The chemical problem at this site on the CarD-like/TRCF RNAP-interacting domain-containing protein is how to cover an exposed strip of hydrophobic helix while accommodating the charged residues and loops around it. The binder is a 65-residue helical miniprotein. Every structure and every effect on binding described here is predicted by computation, and none is measured.

Target sequence: MNQLLGIGSRVRHPDYGVGVVINQQIKGHEISFVNHGVLIILYDEQMDIIEAVAPDTDRVSMRDIELVLSRVLKKWADVSEIVPLGQKWQGGSMILTPGVSGLQNKEWPIETFFHKIVMLRDRLRVLEQRLNASGLTDEEKVSMQQYITRCYGSLTSFNVLFQDKNHHFVGERGKE

Starting binder: SERERELKRLREILQTLANVIMLLQRKMERSKDPAERRRAQELYHIAVNAYKEVKEKYERVKRQQ

Computed backbone of the complex, before any changes:
């Protein structure tokens, strides 16, 4: 695993020889090799670092960061899609106010709560897949699917948090 | 071994997430665009939560010998 290298870093690739990092890309370093021109070397390719230069993190675009995050989440188990929080909720708080006078409120960023909702959706999708592939009888599968569908139905109250309607919960899990 | 391959895979994921977290912190602190700062905060929370989950798995695999 290559570390993040700044422009000017010198490396040795087993196939392409000595090169200098000239840019950072979504999937790797853009490196100018003495004998092979400019190539993009993926972050998971092995190279020797001859001289490391600290990266200028201000030059990395937000789009590039998002794509790298999406890629690494796909490598981590089945959590793969970044599901955007609706813009009006960004930076907002979820506040729980006790019904008993004099008790303190609890407050979380809405982003944290939303992430938990998205993770729950993904786990329910995995559960559905495992149920469908199980050795259970058809009657047992239908019975269990009904509970999963009810979970989705209960979660439709949180659809207001989603930026994109295609990520909304539906009462019956759609086509899968 | 299979255990060693899994630990290497998890370590690589942790390193990438750590780099992403650092880059997102810089965007939250330095970006001139308020919308970009808010997006960075959202992705930061996602990345930190993923890091915690991967770290927990890493420690469990490490303890299994």
């Amino acid at each position: 695993m290559n570390q993040l290298l700044g422009i000017g870093s010198r490396v040795r690739h087993p196939d392409y020889g000595v090169g200098v990092v000239i840019n950072q890309q979504i999937k790797g370093h853009e490196i100018s090799f003495v004998n092979h021109g400019v190539l993009i070397i993926l972050y998971d390719e092995q190279m020797d670092i001859i001289e490391a230069v600290a990266p200028d993190t201000d030059r990395v675009s937000m789009r590039d960061i998002e794509l790298v995050l999406s890629r690494v989440l796909k490598k981590w188990a089945d959590v793969s899609e970044i599901v955007p929080l609706g813009q009006k909720w960004q930076g907002g708080s979820m506040i729980l106010t006790p019904g008993v006078s004099g008790l303190q409120n609890k407050e979380w960023p809405i982003e944290t709560f939303f992430h938990k909702i998205v993770m729950l959706r993904d786990r329910l999708r995995v559960l559905e897949q495992r149920l469908n592939a199980s050795g259970l009888t058809d009657e047992e599968k239908v019975s269990m699917q009904q509970y999963i569908t009810r979970c989705y139905g209960s979660l439709t109250s949180f659809n207001v948090l989603f930026q994109d309607k295609n990520h909304h919960f539906v009462g019956e899990r759609g086509k899968e | 071994s299979e255990r060693e391959r899994e630990l290497k895979r998890l370590r690589e994921i942790l390193q990438t997430l750590a780099n992403v977290i650092m880059l997102l912190q810089r965007k939250m602190e330095r970006s001139k665009d308020p919308a970009e700062r808010r997006r960075a905060q959202e992705l930061y929370h996602i990345a930190v939560n993923a890091y915690k989950e991967v770290k927990e798995k890493y420690e469990r695999v490490k303890r299994q010998q």

In the starting model, the binder's first helix runs along the target from Trp76, past Val72 and Leu69, to Ile65 and Met62. Its second helix covers Met62, Glu66 and Leu69 and also reaches Trp76. All mutations are in the binder.

Round 1 combines Leu17 to Pro with Leu23 to Thr, and the variant scores far below the starting design. No reliable complex is predicted. In the first helix, Leu17 rests against target Val72, and Leu23 against target Thr57, Val60 and Ile65. Proline probably disrupts the helix and threonine offers less nonpolar surface, but their effects cannot be separated.

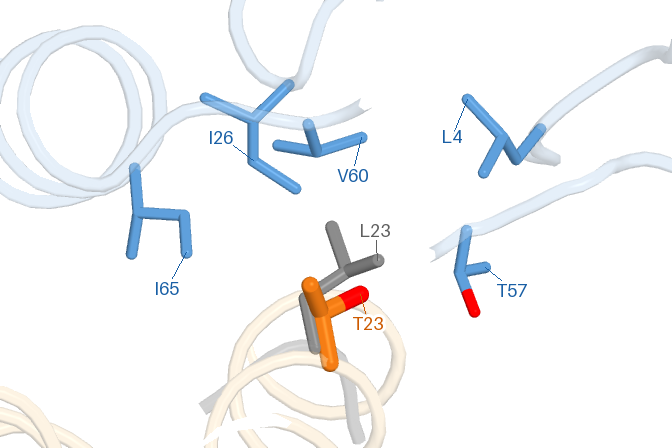
Leu23 to Thr near target Thr57, Val60 and Ile65, with the old side chain in gray, the new one in orange and target residues in blue. In every panel, a dashed line is a polar contact in that particular model; the text counts only contacts that most of the models share.

Round 2 introduces Leu10 to Met, Ile13 to Val, Thr16 to Ala and Leu43 to Glu. Predicted affinity is much lower, and the binder's placement is uncertain. The first three positions originally cover the target between Val72 and Trp76. Leu43, in the second helix, lies against target Met62, Glu66 and Leu69, so glutamate there would put a charge among hydrophobic groups and beside another acid, one plausible cause of the loss.

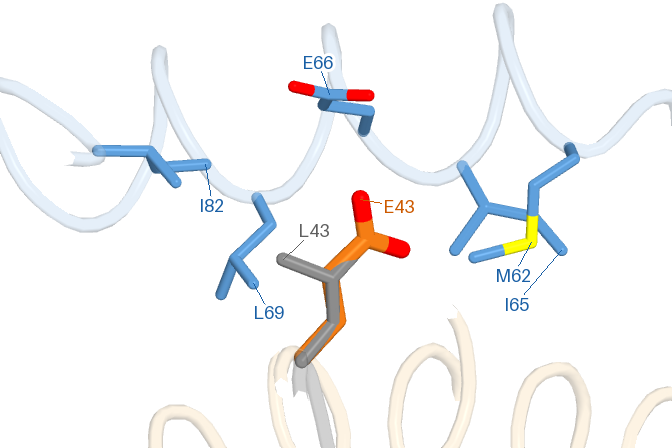
Leu43 to Glu, overlaid on the earlier pose, with target Met62, Glu66 and Leu69.

In round 3, Ile46 to Val leaves predicted affinity essentially unchanged, and the starting design remains the current lead. Isoleucine in this second-helix position only grazes target Leu69 and Leu73, and valine grazes Leu73 as the binder settles somewhat differently. The deleted carbon apparently contributes little in this arrangement.

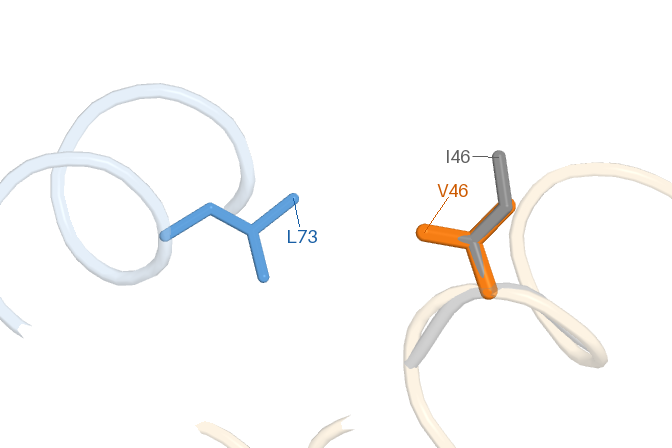
Ile46 to Val beside target Leu73, with the old binder overlaid on the new pose.

Round 4 changes Gln15 to Arg, and the modelled interaction gets stronger. The glutamine, in the first helix, has no persistent partner, whereas arginine lies against target Leu42 and forms a salt bridge with target Asp44. Its long aliphatic stem and positive tip appear to suit this pairing of a hydrophobe and an acid. Other contacts rearrange: binder Met22 gains target Tyr43, and binder Arg26 exchanges a hydrogen bond to target Thr57 for contact with target Leu4. This variant becomes the current lead.

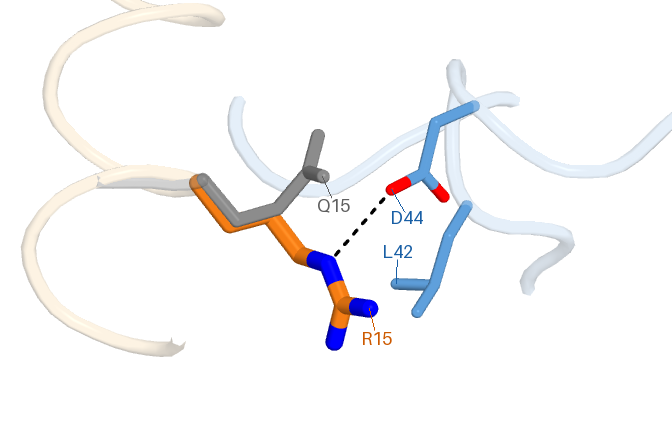
Gln15 to Arg with target Leu42 and Asp44, the old binder overlaid on the new pose.

Round 5 tests Leu17 to Tyr, Val20 to Met, Lys27 to Met and Ile46 to Val. The result scores far below the current lead and yields no dependable binding mode. Binder Lys27 forms a salt bridge with target Asp58 and a hydrogen bond to the backbone of target Val60, neither of which a methionine side chain can replace. The larger residues at 17 and 20 may also crowd target Val72 and Leu69. Valine at 46, neutral on its own earlier, is a less likely cause.

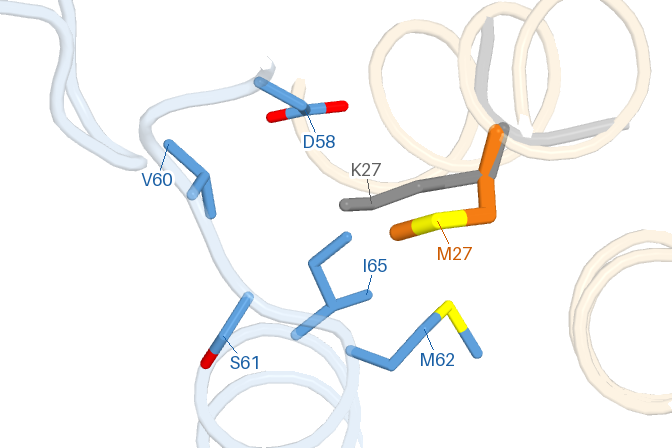
Lys27 to Met, overlaid on the earlier pose, near target Asp58, Val60 and Met62.

With Leu10 to Val, Val20 to Ile, Gln41 to Arg and His45 to Leu in round 6, predicted affinity is higher. In the first helix, Val10 keeps the contact with target Trp76, while Ile20 reaches target Ile65 and Val68 in addition to Leu69. In the second, two previously unengaged positions find partners: Arg41 pairs with target Glu111, and Leu45 meets target Pro109 and Glu111. Fuller packing and a wider footprint could both contribute, so no single mutation earns the credit. All four are carried forward.

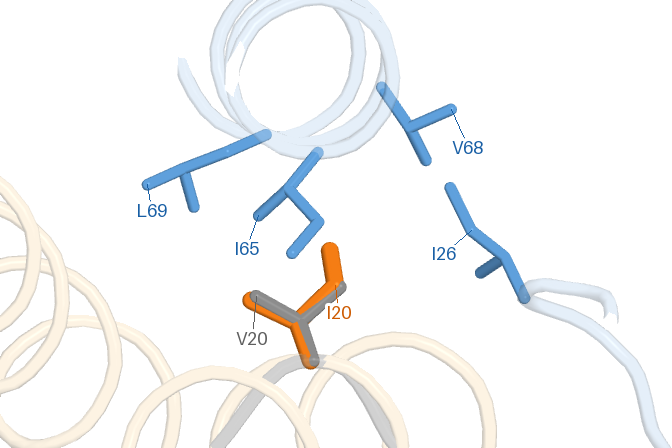
Val20 to Ile among target Ile65, Val68 and Leu69, with the old binder overlaid on the new pose.

Round 7 applies Arg38 to Pro, Ala40 to Val, Glu42 to Asn and Glu53 to Lys, all in the second helix. The modelled interaction gets weaker. Pro38 loses arginine's contact with target Gln90, and Asn42 loses both the hydrogen bond to the target's Leu85 backbone and the contact with its Glu111. Val40 still touches target Met62 and Lys53 finds target Trp76, but the binder repositions and its Arg41 salt bridge disappears. Distortion of the helix by proline may underlie some of this.

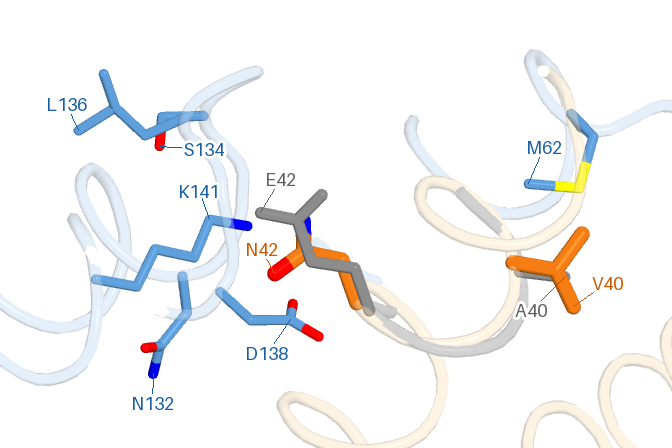
Glu42 to Asn and Ala40 to Val, the old binder overlaid on the new pose, with target residues including Met62, Asn132 and Asp138.

In round 8, Thr16 to Glu scores below the current lead. Threonine only brushes target Val68 and Val72, whereas glutamate rests on Val72 and forms a salt bridge with target Lys75. Elsewhere, binder Ile20 loses target Ile65, binder Leu43 loses target Ile82, and binder Glu42 gives up its hydrogen bond. The new ion pair apparently does not pay for these losses, or for placing a charge beside the hydrophobic strip.

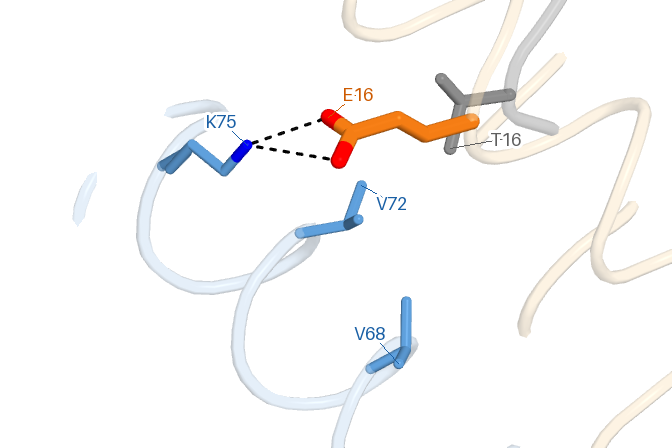
Thr16 to Glu with target Val68, Val72 and Lys75.

Round 9 brings together Arg15 to Asn, Leu24 to Lys, Arg38 to Leu and Arg39 to His. Predicted affinity is far lower, with no trustworthy model of the complex. The mutations remove the arginines that pair with target Asp44 and Glu66, as well as the one touching target Gln90. They also put a charge where binder Leu24 meets target Met62 and Ile65. Any of these could be costly.

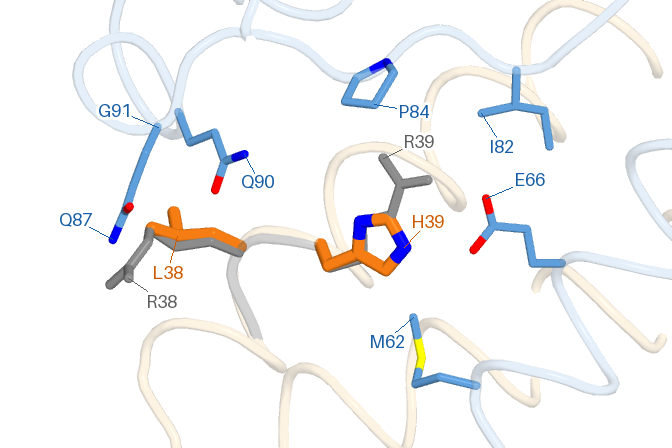
Arg39 to His and Arg38 to Leu, overlaid on the earlier pose, near target Met62, Glu66 and Gln90.

Round 10 makes the single mutation Arg38 to Lys, which weakens the modelled interaction. Lysine keeps the charge but not the contact with target Gln90, and binder Ile20 and Ile46 lose their contacts with target Ile65 and Leu73, respectively. Arginine's reach and flat guanidinium group may matter here more than charge alone.

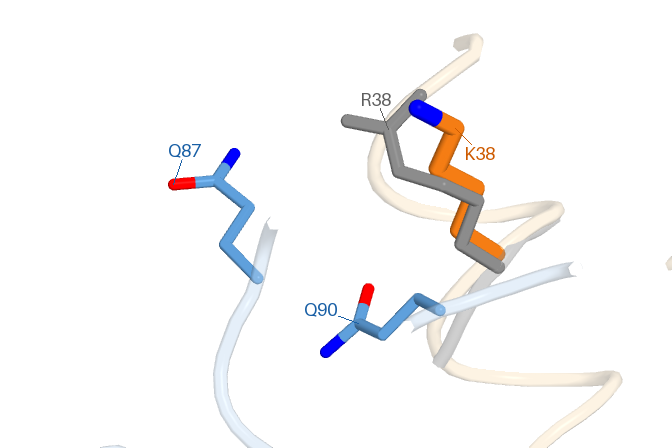
Arg38 to Lys near target Gln87 and Gln90.

In round 11, Arg26 to His and Lys52 to Glu together score above the current lead. His26, late in the first helix, gives up arginine's salt bridge with target Asp58 but keeps the contacts with target Leu4 and Pro55, including the backbone hydrogen bond to Pro55. It adds contact with target Thr57 and a hydrogen bond to the backbone of target Asp56. The compact polar ring seems to fit this loop well. Position 52 has no regular target partner before or after, although an indirect effect of its charge reversal cannot be excluded. Both mutations are retained.

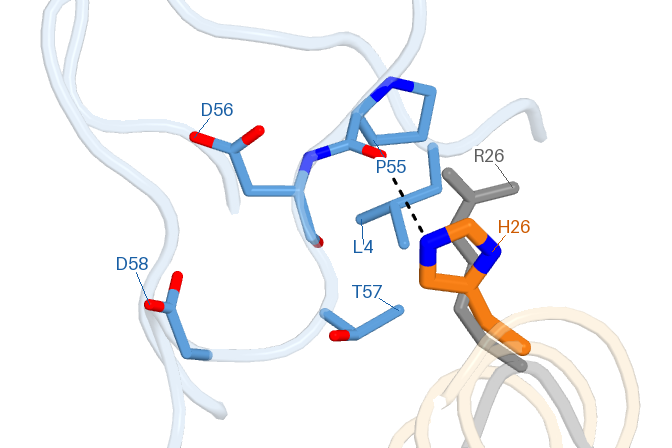
Arg26 to His with target Leu4, Pro55, Asp56, Thr57 and Asp58.

Round 12 combines Leu17 to Tyr, Met22 to Asp, Leu43 to Tyr and Val54 to Ile, and the modelled interaction gets much weaker. Binder Tyr17 spreads from target Val72 onto Leu69 and Leu73, and binder Tyr43 keeps leucine's partners. However, Asp22 loses methionine's contacts with target Leu4 and Tyr43, Ile54 loses a marginal contact with target Trp76, and binder Arg15 separates from target Leu42 and Asp44. Release of this flank may explain the decline, though crowding by the tyrosines is also possible.

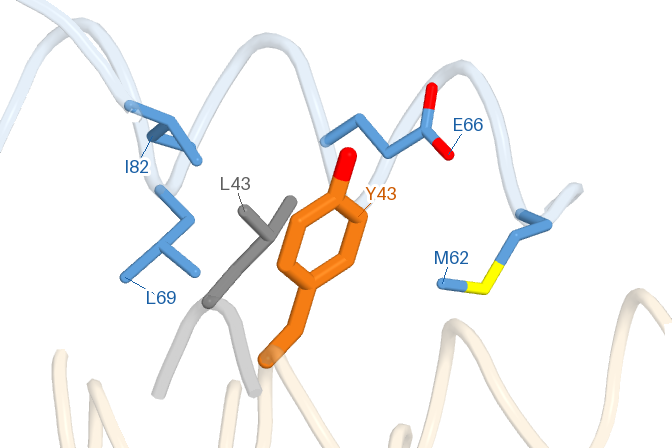
Leu43 to Tyr with target Met62, Glu66, Leu69 and Ile82.

Glu42 to Phe, in round 13, raises predicted affinity. The glutamate's hydrogen bond to the target's Leu85 backbone is lost, but the ring lies against target Leu85, Glu111 and Phe114. The gain probably comes from covering nonpolar surface and removing an acid from beside Glu111. This variant becomes the current lead.

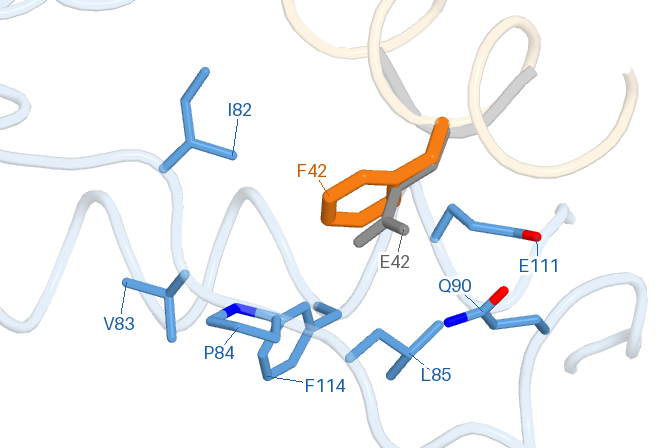
Glu42 to Phe with target Leu85, Glu111 and Phe114.

Round 14 pairs Phe42 to Leu with Glu53 to Tyr, giving a much lower predicted affinity. Binder Leu42 no longer reaches target Leu85 or Phe114 and only skims Glu111 and His115, which suggests that hydrophobicity without the ring's size is insufficient. Tyr53 contacts target Ala77 and hydrogen-bonds to target Asp78, but forfeits glutamate's salt bridge with target Arg123. Either loss may be responsible.

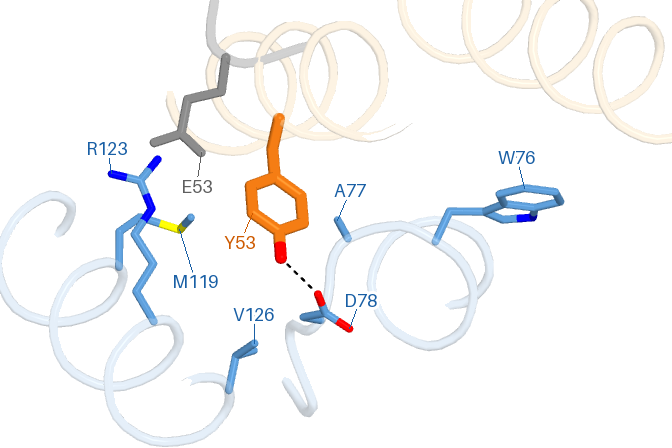
Glu53 to Tyr near target Ala77, Asp78 and Arg123.

Round 15 tests Glu36 to Ile, Leu45 to Arg, Ala50 to Phe and Val54 to Leu, and the variant scores far below the current lead. Ile36 stays on target Met62, Phe50 presses against target Leu73 and Trp76, and Leu54 also meets Trp76. Arg45, however, loses leucine's contacts with target Pro109 and Glu111, and binder Arg9 and Val10 lose Trp76. The added bulk on the second helix may displace the first helix from that tryptophan.

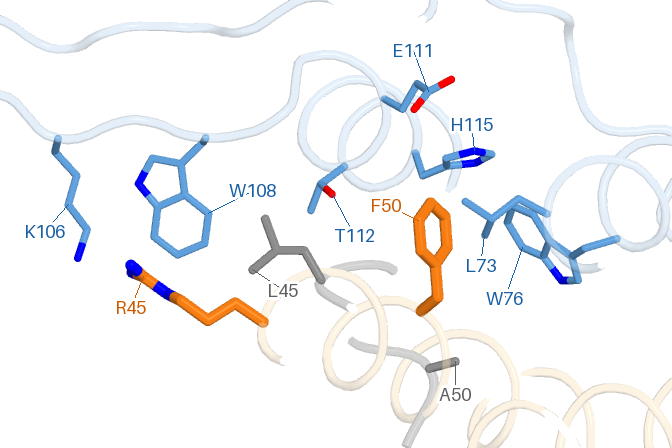
Ala50 to Phe and Leu45 to Arg near target Leu73, Trp76 and Glu111.

The best design overall is the round 13 variant, whose predicted affinity is far higher than that of the starting binder and whose interface is modelled with confidence. It carries Leu10 to Val, Gln15 to Arg, Val20 to Ile, Arg26 to His, Gln41 to Arg, Glu42 to Phe, His45 to Leu and Lys52 to Glu.

Final binder: SERERELKRVREILRTLANIIMLLQHKMERSKDPAERRRARFLYLIAVNAYEEVKEKYERVKRQQ

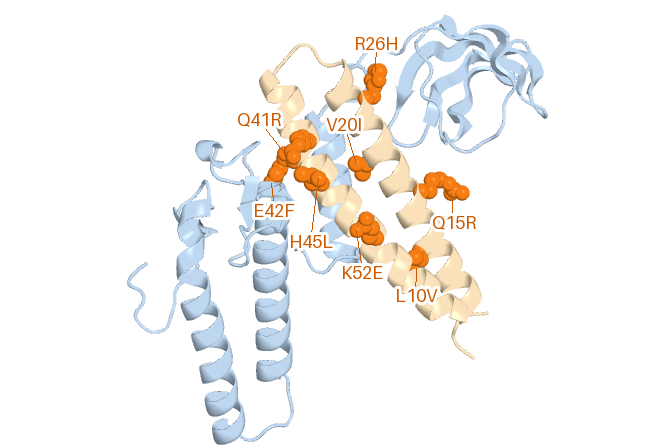
The final complex, with the target in pale blue, the binder in pale orange and side chains that differ from the start as orange spheres.

For this target, the predictions favor an aliphatic core, with binder positions 10, 13, 17, 20, 23, 24 and 43 covering the stretch from target Val60 to Trp76. Beyond that core, the clearest single gains come from arginine at 15, facing target Leu42 and Asp44, and an aromatic ring at 42, facing target Leu85 and Phe114. Arginine is also preferred to lysine at 38, although its contact with target Gln90 does not persist in the final model.

With less direct support, the predictions favor nonpolar side chains at binder positions 22 and 45, and histidine at 26 and lysine at 27 to hydrogen-bond with the target's loop backbone. They also favor arginines at 39 and 41 opposite target Glu66 and Glu111, and glutamate at 53 opposite target Arg123. They disfavor glutamate at 16 and, on evidence from combined mutations only, proline within the helices, charges in the core, and extra bulk at 17, 43 and 50. A new salt bridge or a larger side chain is not expected to help if it loosens the packing around it.